User: Here is the target, a copper chaperone from Actinomycetota, or possibly one domain of it: MRERVLHLKGASDMALKNYTVEGMTCAHCVASVTEEVSEVNGVSAVDVTLESGNVAVSGEGFSDAEIQAAVEEAGYKIVAS

And here is the starting antibody Fv: VH: QVQLVQSGAEVKKPGSSVKVSCKASGGSILKSLVSWVRQAPGQGLEWMGWIFATYGWTNYAQKFQGRVIITADESSNTAYMELNSLKSEDTAVYYCAKRGKFRRPGGGSRDDYVLSIWGQGTMVTVSS VL: DIVLTQTPLSLPVSLGDQASISCRSSQSLLDDFGDNSLHWYLQKPGQSPKLLIYKASNRASGVPDRFSGSGSGTDFTLKISRVEAEDLGVYFCSQDLHDYPLTFGAGTKLELK

The predicted pose of the binder on its target:
């Protein structure tokens, strides 16, 4: 068994990371963010909570920088969390 | 580029239902809003509703509340519009449509939410 | 619902004429980003609508520069500087402002005199 933190991190655990996105006000806004974030390598699911601006990203092998770039490509902005 | 291909024309009796399909190729139907719009012969365009299948969200025009059901199937990459309790005034061409990528310089994909990709249309004729 | 009123409903022209089509909205179409959520389509006989202008003034890809859109808030105009045969058909404005149902104008039929 790899150690075990590092060993397991790359093996089977799906990462779930949450981001707060500023400026989403409607379903069309959510569609833009969902489309761009879903195109990032390693992302398997995107779940947006419009009221809070929370974007939950599931998958393996994506980075915060890649998600930030995708959100900015959609025309929105991640706020520090 | 994404293409939308719809099911073939249908002839229906009053009181029956129709289910029109809209299959996407070149991109996922799930990751954006898919709208349904109809056009009676010689008439204008009338929005019926949309689905955002990723989140299971639907929104129906008030005129069609209770008669329309919009769904999507991930495995076949297909959206559906079912219209129940058909009347002769439901005779129309039914379109599915979704946003395409039309960004102005310096814009983001929020500019893309405009309906720019349309299916070929499905004629539904309701007659006795 | 947001009502879009197009004028005229029928526009007879000769080829080479300038054409102008108006769309008036029952309320402002400015969104939170300062963009007008007003779009123009052309539908030729037997075809699906084709996007011409999005967000009031931006030409969609492949649309000739003889098409232009202008206006803001509630009053919008589509102009064709020199009408060609391929421009004949029905023009619709539409709006997709935020949480409002998508609506269309009644259409303007551009046809030869």
């Amino acid at each position: 068994m790899r150690e075990r933190v590092l060993h397991l991190k790359g093996a089977s655990d799906m990462a779930l990371k949450n981001y707060t996105v500023e400026g989403m006000t409607c379903a069309h806004c959510v569609a833009s963010v969902t489309e761009e974030v879903s195109e990032v390598n390693g992302v398997s699911a995107v779940d947006v909570t419009l009221e809070s601006g929370n974007v939950a990203v599931s998958g393996e092998g994506f980075s915060d920088a890649e998600i930030q770039a995708a959100v900015e490509e959609a025309g929105y902005k991640i706020v520090a969390s | 580029q994404v293409q939308l291909v719809q099911s073939g024309a249908e002839v229906k009796k009053p009181g029956s239902s129709v289910k029109v399909s809209c299959k996407a190729s070149g991109g996922s139907i799930l990751k954006s809003l898919v709208s349904w719009v109809r056009q009676a012969p010689g008439q204008g365009l009338e929005w019926m509703g949309w689905i955002f299948a990723t989140y299971g969200w639907t929104n129906y025009a008030q005129k069609f509340q209770g008669r329309v059901i919009i769904t999507a199937d991930e495995s076949s990459n297909t959206a559906y519009m079912e219209l129940n309790s058909l009347k002769s005034e439901d005779t129309a061409v039914y379109y599915c449509a979704k946003r395409g990528k039309f960004r102005r310089p310096g814009g983001g994909s929020r500019d893309d939410y405009v309906l720019s990709i349309w299916g070929q249309g499905t004629m539904v004729t309701v007659s006795s | 619902d947001i009502v879009l009123t197009q004028t005229p409903l029928s526009l007879p022209v000769s080829l080479g004429d300038q054409a102008s089509i108006s769309c008036r909205s029952s309320q402002s179409l400015l969104d939170d980003f300062g963009d007008n959520s007003l779009h123009w389509y052309l539908q030729k006989p037997g075809q699906s609508p084709k996007l011409l202008i999005y967000k009031a003034s931006n030409r969609a890809s492949g649309v000739p520069d003889r098409f232009s859109g202008s206006g803001s808030g509630t009053d919008f105009t589509l102009k064709i500087s020199r009408v060609e045969a391929e421009d004949l058909g029905v023009y619709f404005c539409s709006q997709d402002l935020h949480d409002y149902p998508l609506t269309f104008g009644a259409g303007t039929k551009l046809e030869l005199k």

Where does it sit?

Expert: It lies along the target helix running from Ala27 through Ser38, reaching the strand around Val48 and the stretch from Glu73 to Tyr76. The site mixes small hydrophobic side chains with glutamates. Numbering is sequential along each chain, not a standard antibody scheme. Every structure and binding effect here is computed rather than measured.

User: With that design as the template, meaning the best so far, what does heavy p.Tyr55Gly do?

Expert: Tyr55, in CDR-H2, packs against target Val30, Thr34, Asp47 and Val48, and hydrogen-bonds to Thr34 and the Val46 backbone. Its removal is predicted to be tolerated, with no gain, so the template stays. Glycine keeps no lasting contact, but new ones elsewhere, including heavy Trp57 against target Leu50, may compensate.

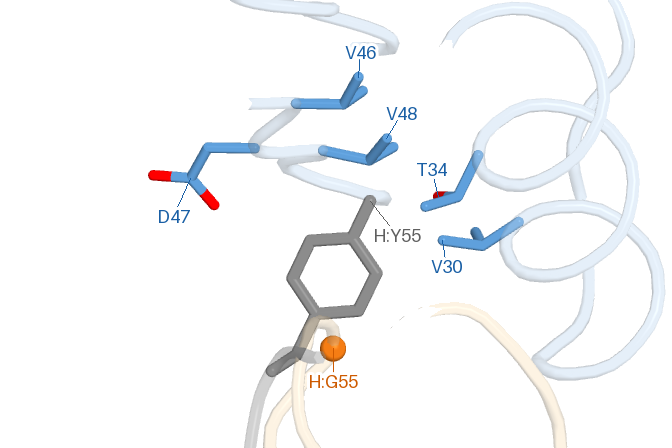
Heavy p.Tyr55Gly, with the old side chain gray, the new residue orange, and target Val30, Thr34 and Val46 to Val48 blue. Only one of the repeated predictions is pictured each time, with dashes for its possible hydrogen bonds; the text goes by what most predictions agree on, which may be fewer bonds.

User: What about heavy p.Lys101Tyr?

Expert: This CDR-H3 lysine forms a salt bridge with target Glu39. The mutation is predicted to be damaging. The mutant cannot be placed reliably, so losing a positive charge beside an acidic surface is only a tentative explanation.

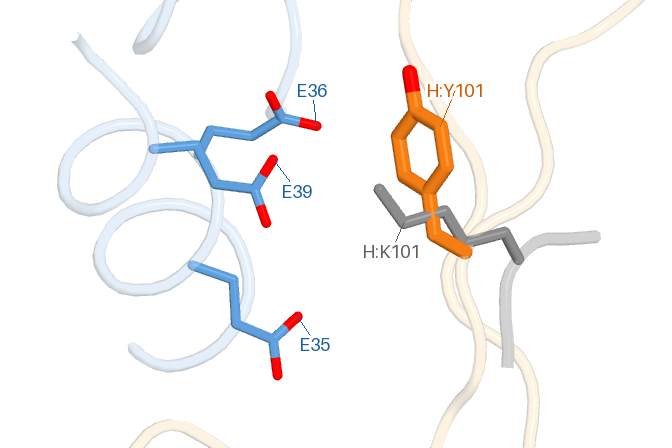
Heavy p.Lys101Tyr beside target Glu35, Glu36 and Glu39.

User: And heavy p.Ser109Gly, in the same loop?

Expert: Ser109 only grazes target Glu73. Glycine is predicted to be advantageous, and this mutant becomes the template. It too just brushes Glu73, so contacts do not explain the gain, though extra backbone freedom might.

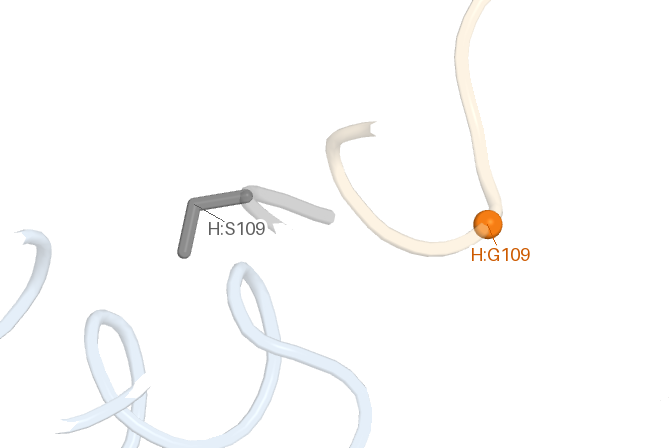
Heavy p.Ser109Gly, the old binder overlaid on the new pose, with no target residue close enough to draw.

User: How does light p.Tyr100Pro fare?

Expert: Tyr100, in CDR-L3, has no persistent target contact. The prediction for proline is damaging. It makes no lasting contact either, but neighboring light Asp99 shifts toward target His28, losing its packing on Cys26 and its hydrogen bond to the Ala27 backbone. Proline probably reshapes the loop.

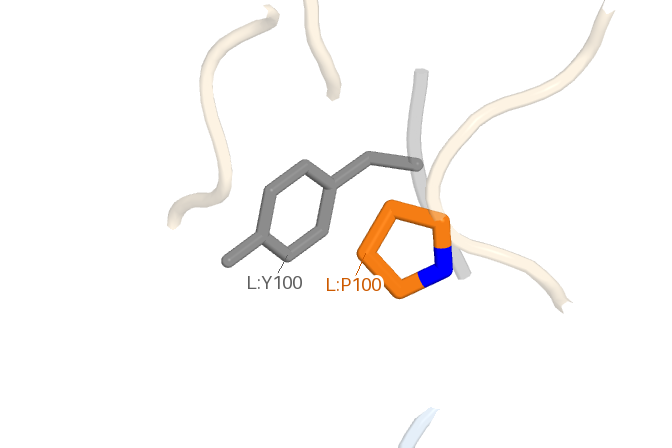
Light p.Tyr100Pro, with no target residue close enough to draw.

User: What happens with heavy p.Leu33Phe?

Expert: Leu33, in CDR-H1, rests on target His28 and Ala31. Enlarging it is predicted to be damaging. Phenylalanine keeps both contacts and adds Ala27, but the ring may be too bulky to sit comfortably against the helix.

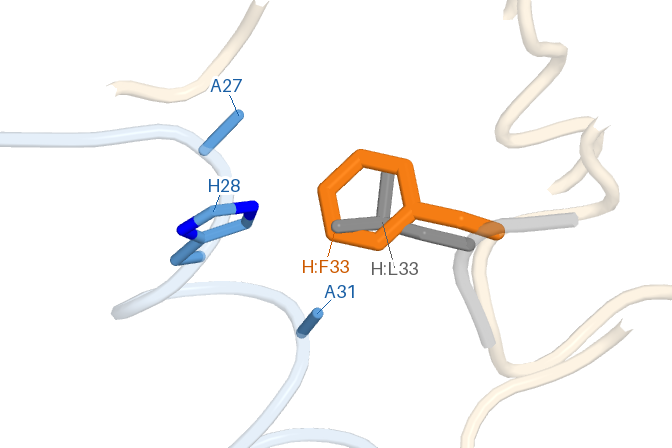
Heavy p.Leu33Phe with target Ala27, His28 and Ala31.

User: What is the effect of heavy p.Tyr113Arg?

Expert: This CDR-H3 tyrosine lies against target Ser32, Glu35 and Glu36 and hydrogen-bonds to Glu36. Arginine is predicted to be severely damaging. It forms salt bridges with Glu35, Glu36 and Glu39, yet no longer packs on Glu36. Complementary charge apparently cannot replace the tyrosine's particular fit.

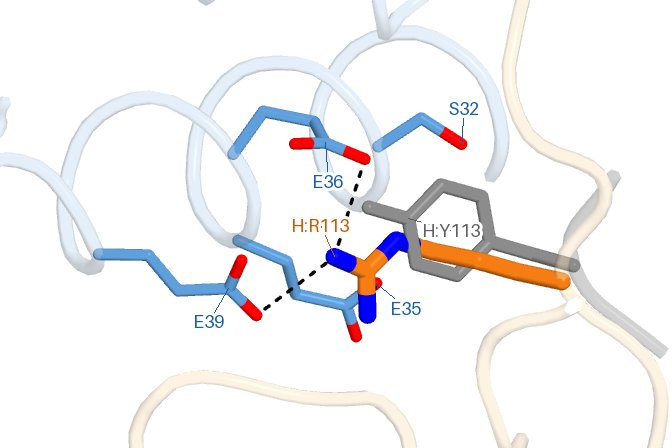
Heavy p.Tyr113Arg with target Ser32, Glu35, Glu36 and Glu39.

User: How about heavy p.Tyr55Phe?

Expert: In the current template, Tyr55 packs on target Val30, Asp47 and Val48, with hydrogen bonds to Thr34 and the Val48 backbone. Dropping its hydroxyl is predicted to be damaging. Phenylalanine retains the packing but neither bond. Since glycine is tolerated in the starting design, the cost may lie in holding a ring against polar groups it cannot satisfy.

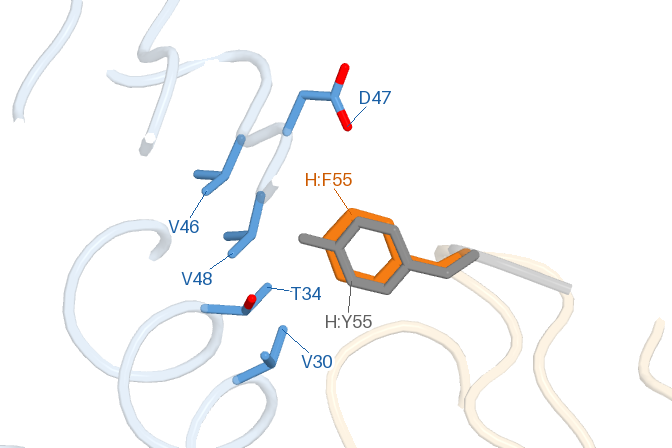
Heavy p.Tyr55Phe with target Val30, Thr34 and Val46 to Val48.

User: And heavy p.Tyr55Gln?

Expert: This replaces the same tyrosine, with the same packing and hydrogen bonds. Glutamine is predicted to be advantageous and joins Gly109 in the template. It touches target Val30 and Val48 without steady hydrogen bonds, while heavy Lys31 stops packing on target Ser38. Contacts do not account for the gain, but a flexible polar side chain may suit this partly polar edge better than a ring.

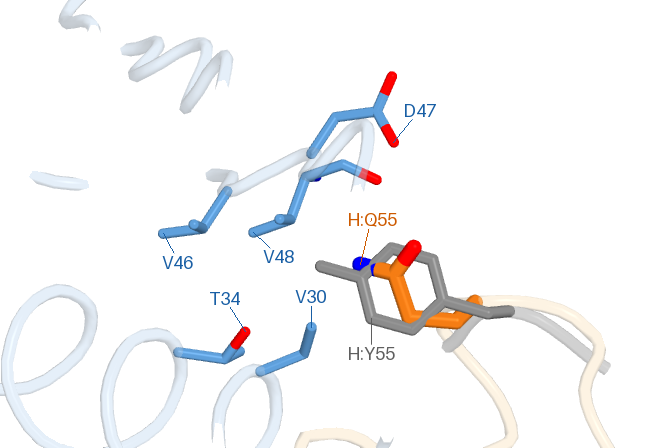
Heavy p.Tyr55Gln with target Val30, Thr34 and Val46 to Val48.

User: What does light p.Asp99Tyr do?

Expert: Asp99, in CDR-L3, touches target Cys26 and hydrogen-bonds to the Ala27 backbone. Here tyrosine is predicted to be damaging. It packs on Cys26 and His28, but the hydrogen bond goes, as does light Phe33's contact with target Gly75. A small carboxylate probably suits the exposed backbone amides at the start of a helix.

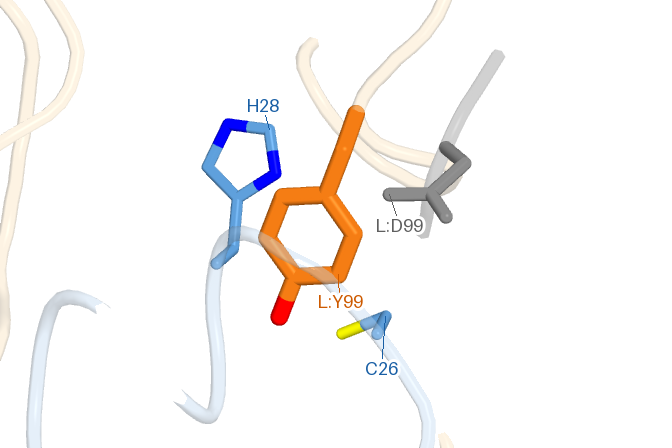
Heavy and light chains of the old binder are overlaid on the new pose to show light p.Asp99Tyr by target Cys26 and His28.

User: What about heavy p.Trp57Ile?

Expert: Trp57, in CDR-H2, covers target Ala27 and Val30. Isoleucine is predicted to be tolerated, though it is not carried forward. It has no stable target contact, and heavy Leu33 and Phe52 lose some packing. Gains in CDR-H1, including a hydrogen bond from heavy Ser32 to target Glu35, may offset this.

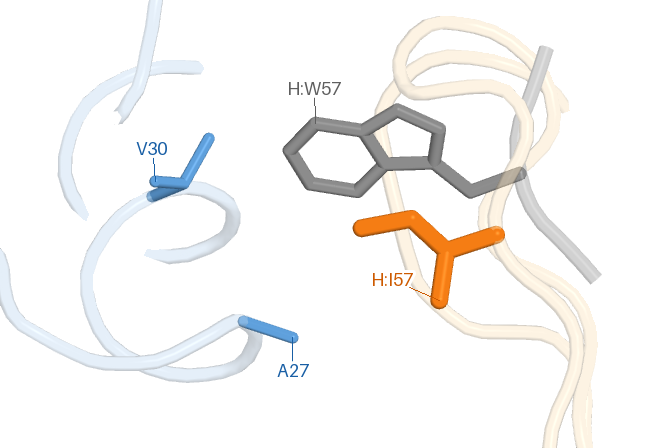
Heavy p.Trp57Ile with target Ala27 and Val30.

User: How does heavy p.Tyr113Phe compare with the template?

Expert: Tyr113 still packs on target Ser32, Glu35 and Glu36, hydrogen-bonding to Glu36. This small change is predicted to be highly damaging. The ring stays on Ser32 and Glu35 but loses both interactions with Glu36. Taken with the arginine mutant, this suggests the site needs a hydroxyl held in place by a ring.

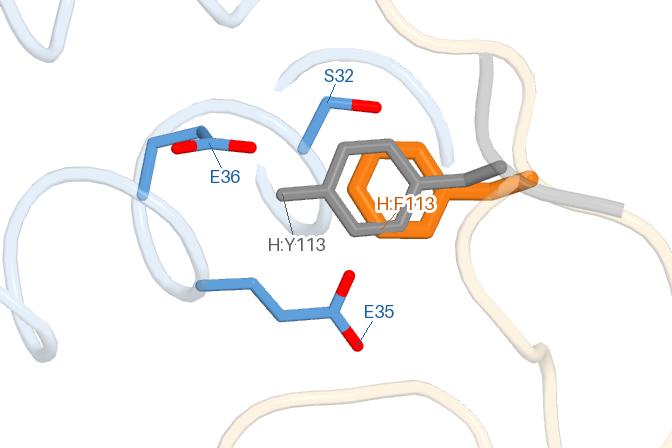
Heavy p.Tyr113Phe with target Ser32, Glu35 and Glu36.

User: What is predicted for heavy p.Arg99Ser?

Expert: Arg99, in CDR-H3, hydrogen-bonds to target Ser32 and forms a salt bridge with Glu35. Serine is predicted to be very damaging. It merely skims target His28, and heavy Ser32, Leu33 and Phe52 each lose a contact with the helix. The arginine seems to anchor its neighbors as well.

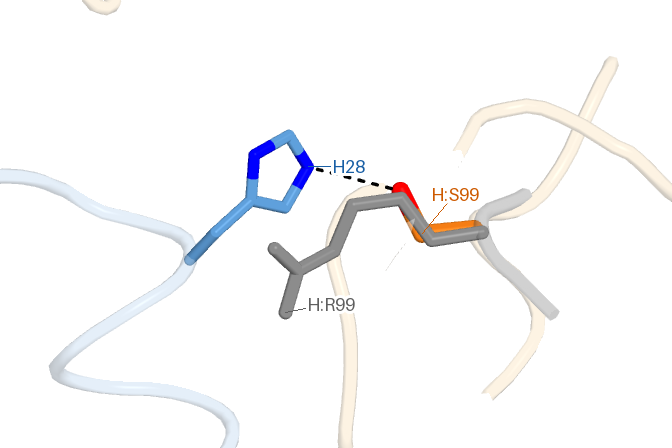
Heavy p.Arg99Ser near target His28, with the old binder overlaid on the new pose.

User: And heavy p.Lys31Gln?

Expert: In this template, the CDR-H1 lysine makes only glancing contact with target Ala31, Thr34, Glu35, Ser38 and Ser44. The swap is predicted to be neutral, so lysine stays. Glutamine packs on Thr34 and hydrogen-bonds to Ser38, but such peripheral bonds may do little more than replace bonds to water.

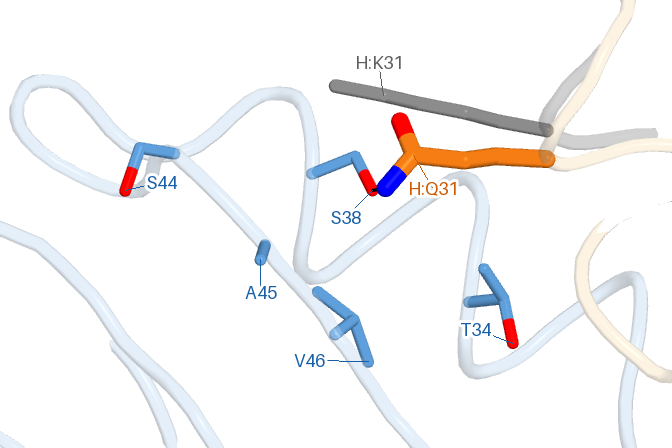
Heavy p.Lys31Gln with target Thr34, Ser38 and Ser44 to Val46.

User: What happens with heavy p.Arg99Glu?

Expert: This again removes the arginine that holds target Ser32 and Glu35. Reversing the charge is predicted to be severely damaging. Glutamate hydrogen-bonds to target His28 instead, and the same neighboring contacts disappear as with serine. Repulsion from Glu35 may contribute, but losing the arginine is the likelier shared cause.

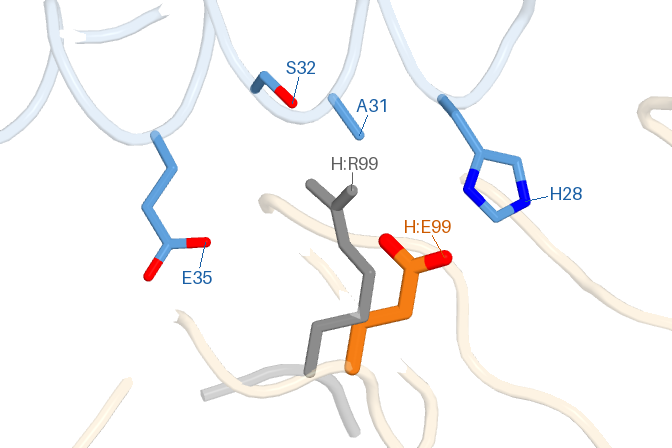
Heavy p.Arg99Glu with target His28, Ala31, Ser32 and Glu35.

User: How does heavy p.Phe52Tyr fare?

Expert: Phe52, in CDR-H2, sits on target Val30, Ala31 and Thr34. Adding a hydroxyl is predicted to be highly damaging. Tyrosine trades packing on Thr34 for a hydrogen bond to it, and a salt bridge between heavy Lys98 and target Glu35 is lost. This largely nonpolar patch may accept the hydroxyl only by shifting the fit.

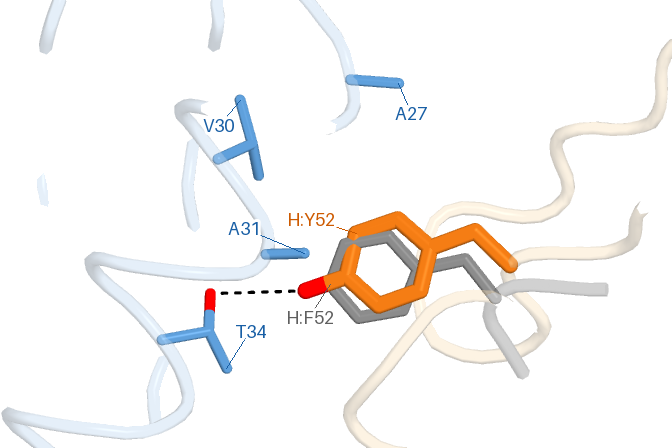
Heavy p.Phe52Tyr with target Ala27, Val30, Ala31 and Thr34.

User: What about heavy p.Asp111Ser?

Expert: Asp111, in CDR-H3, shares a backbone-to-backbone hydrogen bond with target Glu73, its negative charge lying close to Glu36 and Glu73. Serine is predicted to be advantageous and enters the template. It keeps the backbone bond and adds packing and another hydrogen bond to Glu73, while heavy Tyr113 moves from target Glu35 toward Ala74. Relief of repulsion probably helps outweigh the loss of salt bridges from heavy Lys98 to target Glu35 and heavy Lys101 to target Glu39.

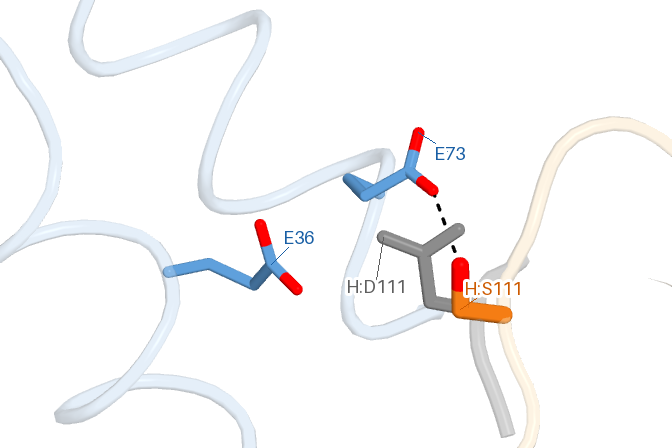
Heavy p.Asp111Ser with target Glu36 and Glu73.

User: What does heavy p.Arg103Lys do?

Expert: Arg103, in CDR-H3, forms a salt bridge with target Glu73. Lysine is predicted to be tolerated, leaving the template unchanged. The salt bridge survives, suggesting that either positive side chain serves.

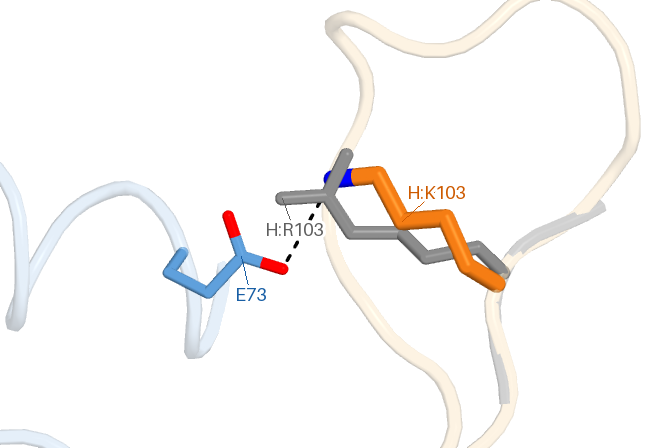
Heavy p.Arg103Lys with target Glu73.

User: And heavy p.Gly109Ser?

Expert: Gly109 lightly brushes target Glu72 and Glu73. Restoring serine is predicted to be neutral, and the template keeps glycine. Serine makes the same faint contacts. Glycine's earlier advantage may therefore depend on the surrounding sequence, or may be less firm than it first appears.

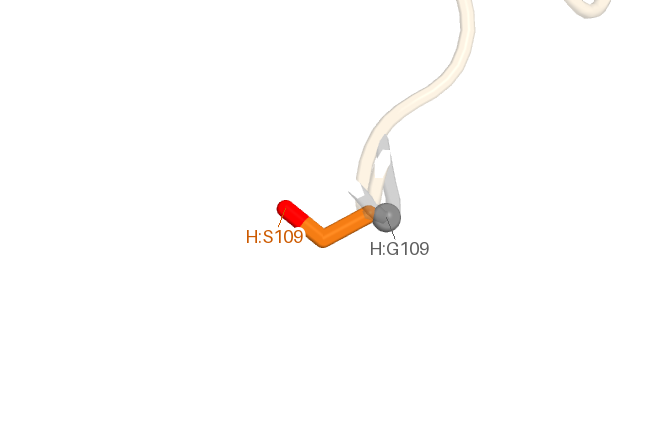
Heavy p.Gly109Ser, with no target residue close enough to draw.

User: Which design is best overall?

Expert: The one combining heavy p.Tyr55Gln, p.Ser109Gly and p.Asp111Ser with the unchanged light chain. It is predicted to be far better than the start, with a confidently modelled interface, although real binding remains unknown.

Its sequence is: VH: QVQLVQSGAEVKKPGSSVKVSCKASGGSILKSLVSWVRQAPGQGLEWMGWIFATQGWTNYAQKFQGRVIITADESSNTAYMELNSLKSEDTAVYYCAKRGKFRRPGGGGRSDYVLSIWGQGTMVTVSS VL: DIVLTQTPLSLPVSLGDQASISCRSSQSLLDDFGDNSLHWYLQKPGQSPKLLIYKASNRASGVPDRFSGSGSGTDFTLKISRVEAEDLGVYFCSQDLHDYPLTFGAGTKLELK

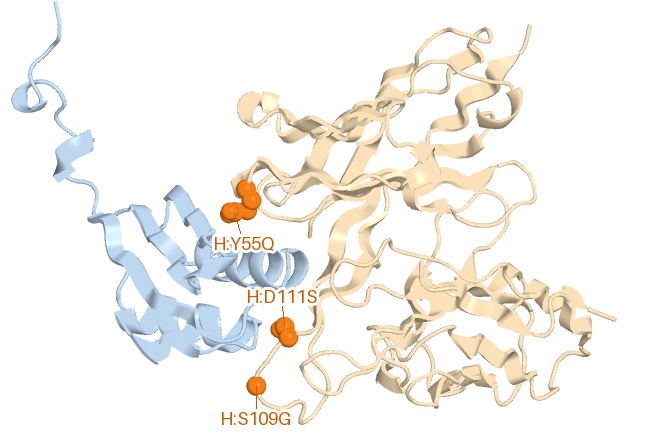
The whole final complex, with the target pale blue, the binder pale orange and side chains that differ from the start as orange spheres.

User: So what does this target want from a binder?

Expert: The predictions favor a closely matched grip on the target helix. Heavy position 99 needs arginine for target Ser32 and Glu35, heavy 113 needs tyrosine with its hydroxyl on target Glu36, and heavy 52 needs a nonpolar ring over target Val30, Ala31 and Thr34. Leucine at heavy 33 and aspartate at light 99 suit the start of that helix.

Around the target's glutamates, the predictions favor positive side chains at heavy 101 and 103 and a small, uncharged polar one at heavy 111. Glutamine does best of those tried at heavy 55, while heavy 31, 57 and 109 appear more forgiving.

They argue against acidic residues facing the glutamates, aromatic replacements at heavy 33 and 101 or light 99, phenylalanine at heavy 55, and proline at light 100. Extra salt bridges or hydrogen bonds bring no predicted benefit when they disturb the fit at heavy 52 or 113.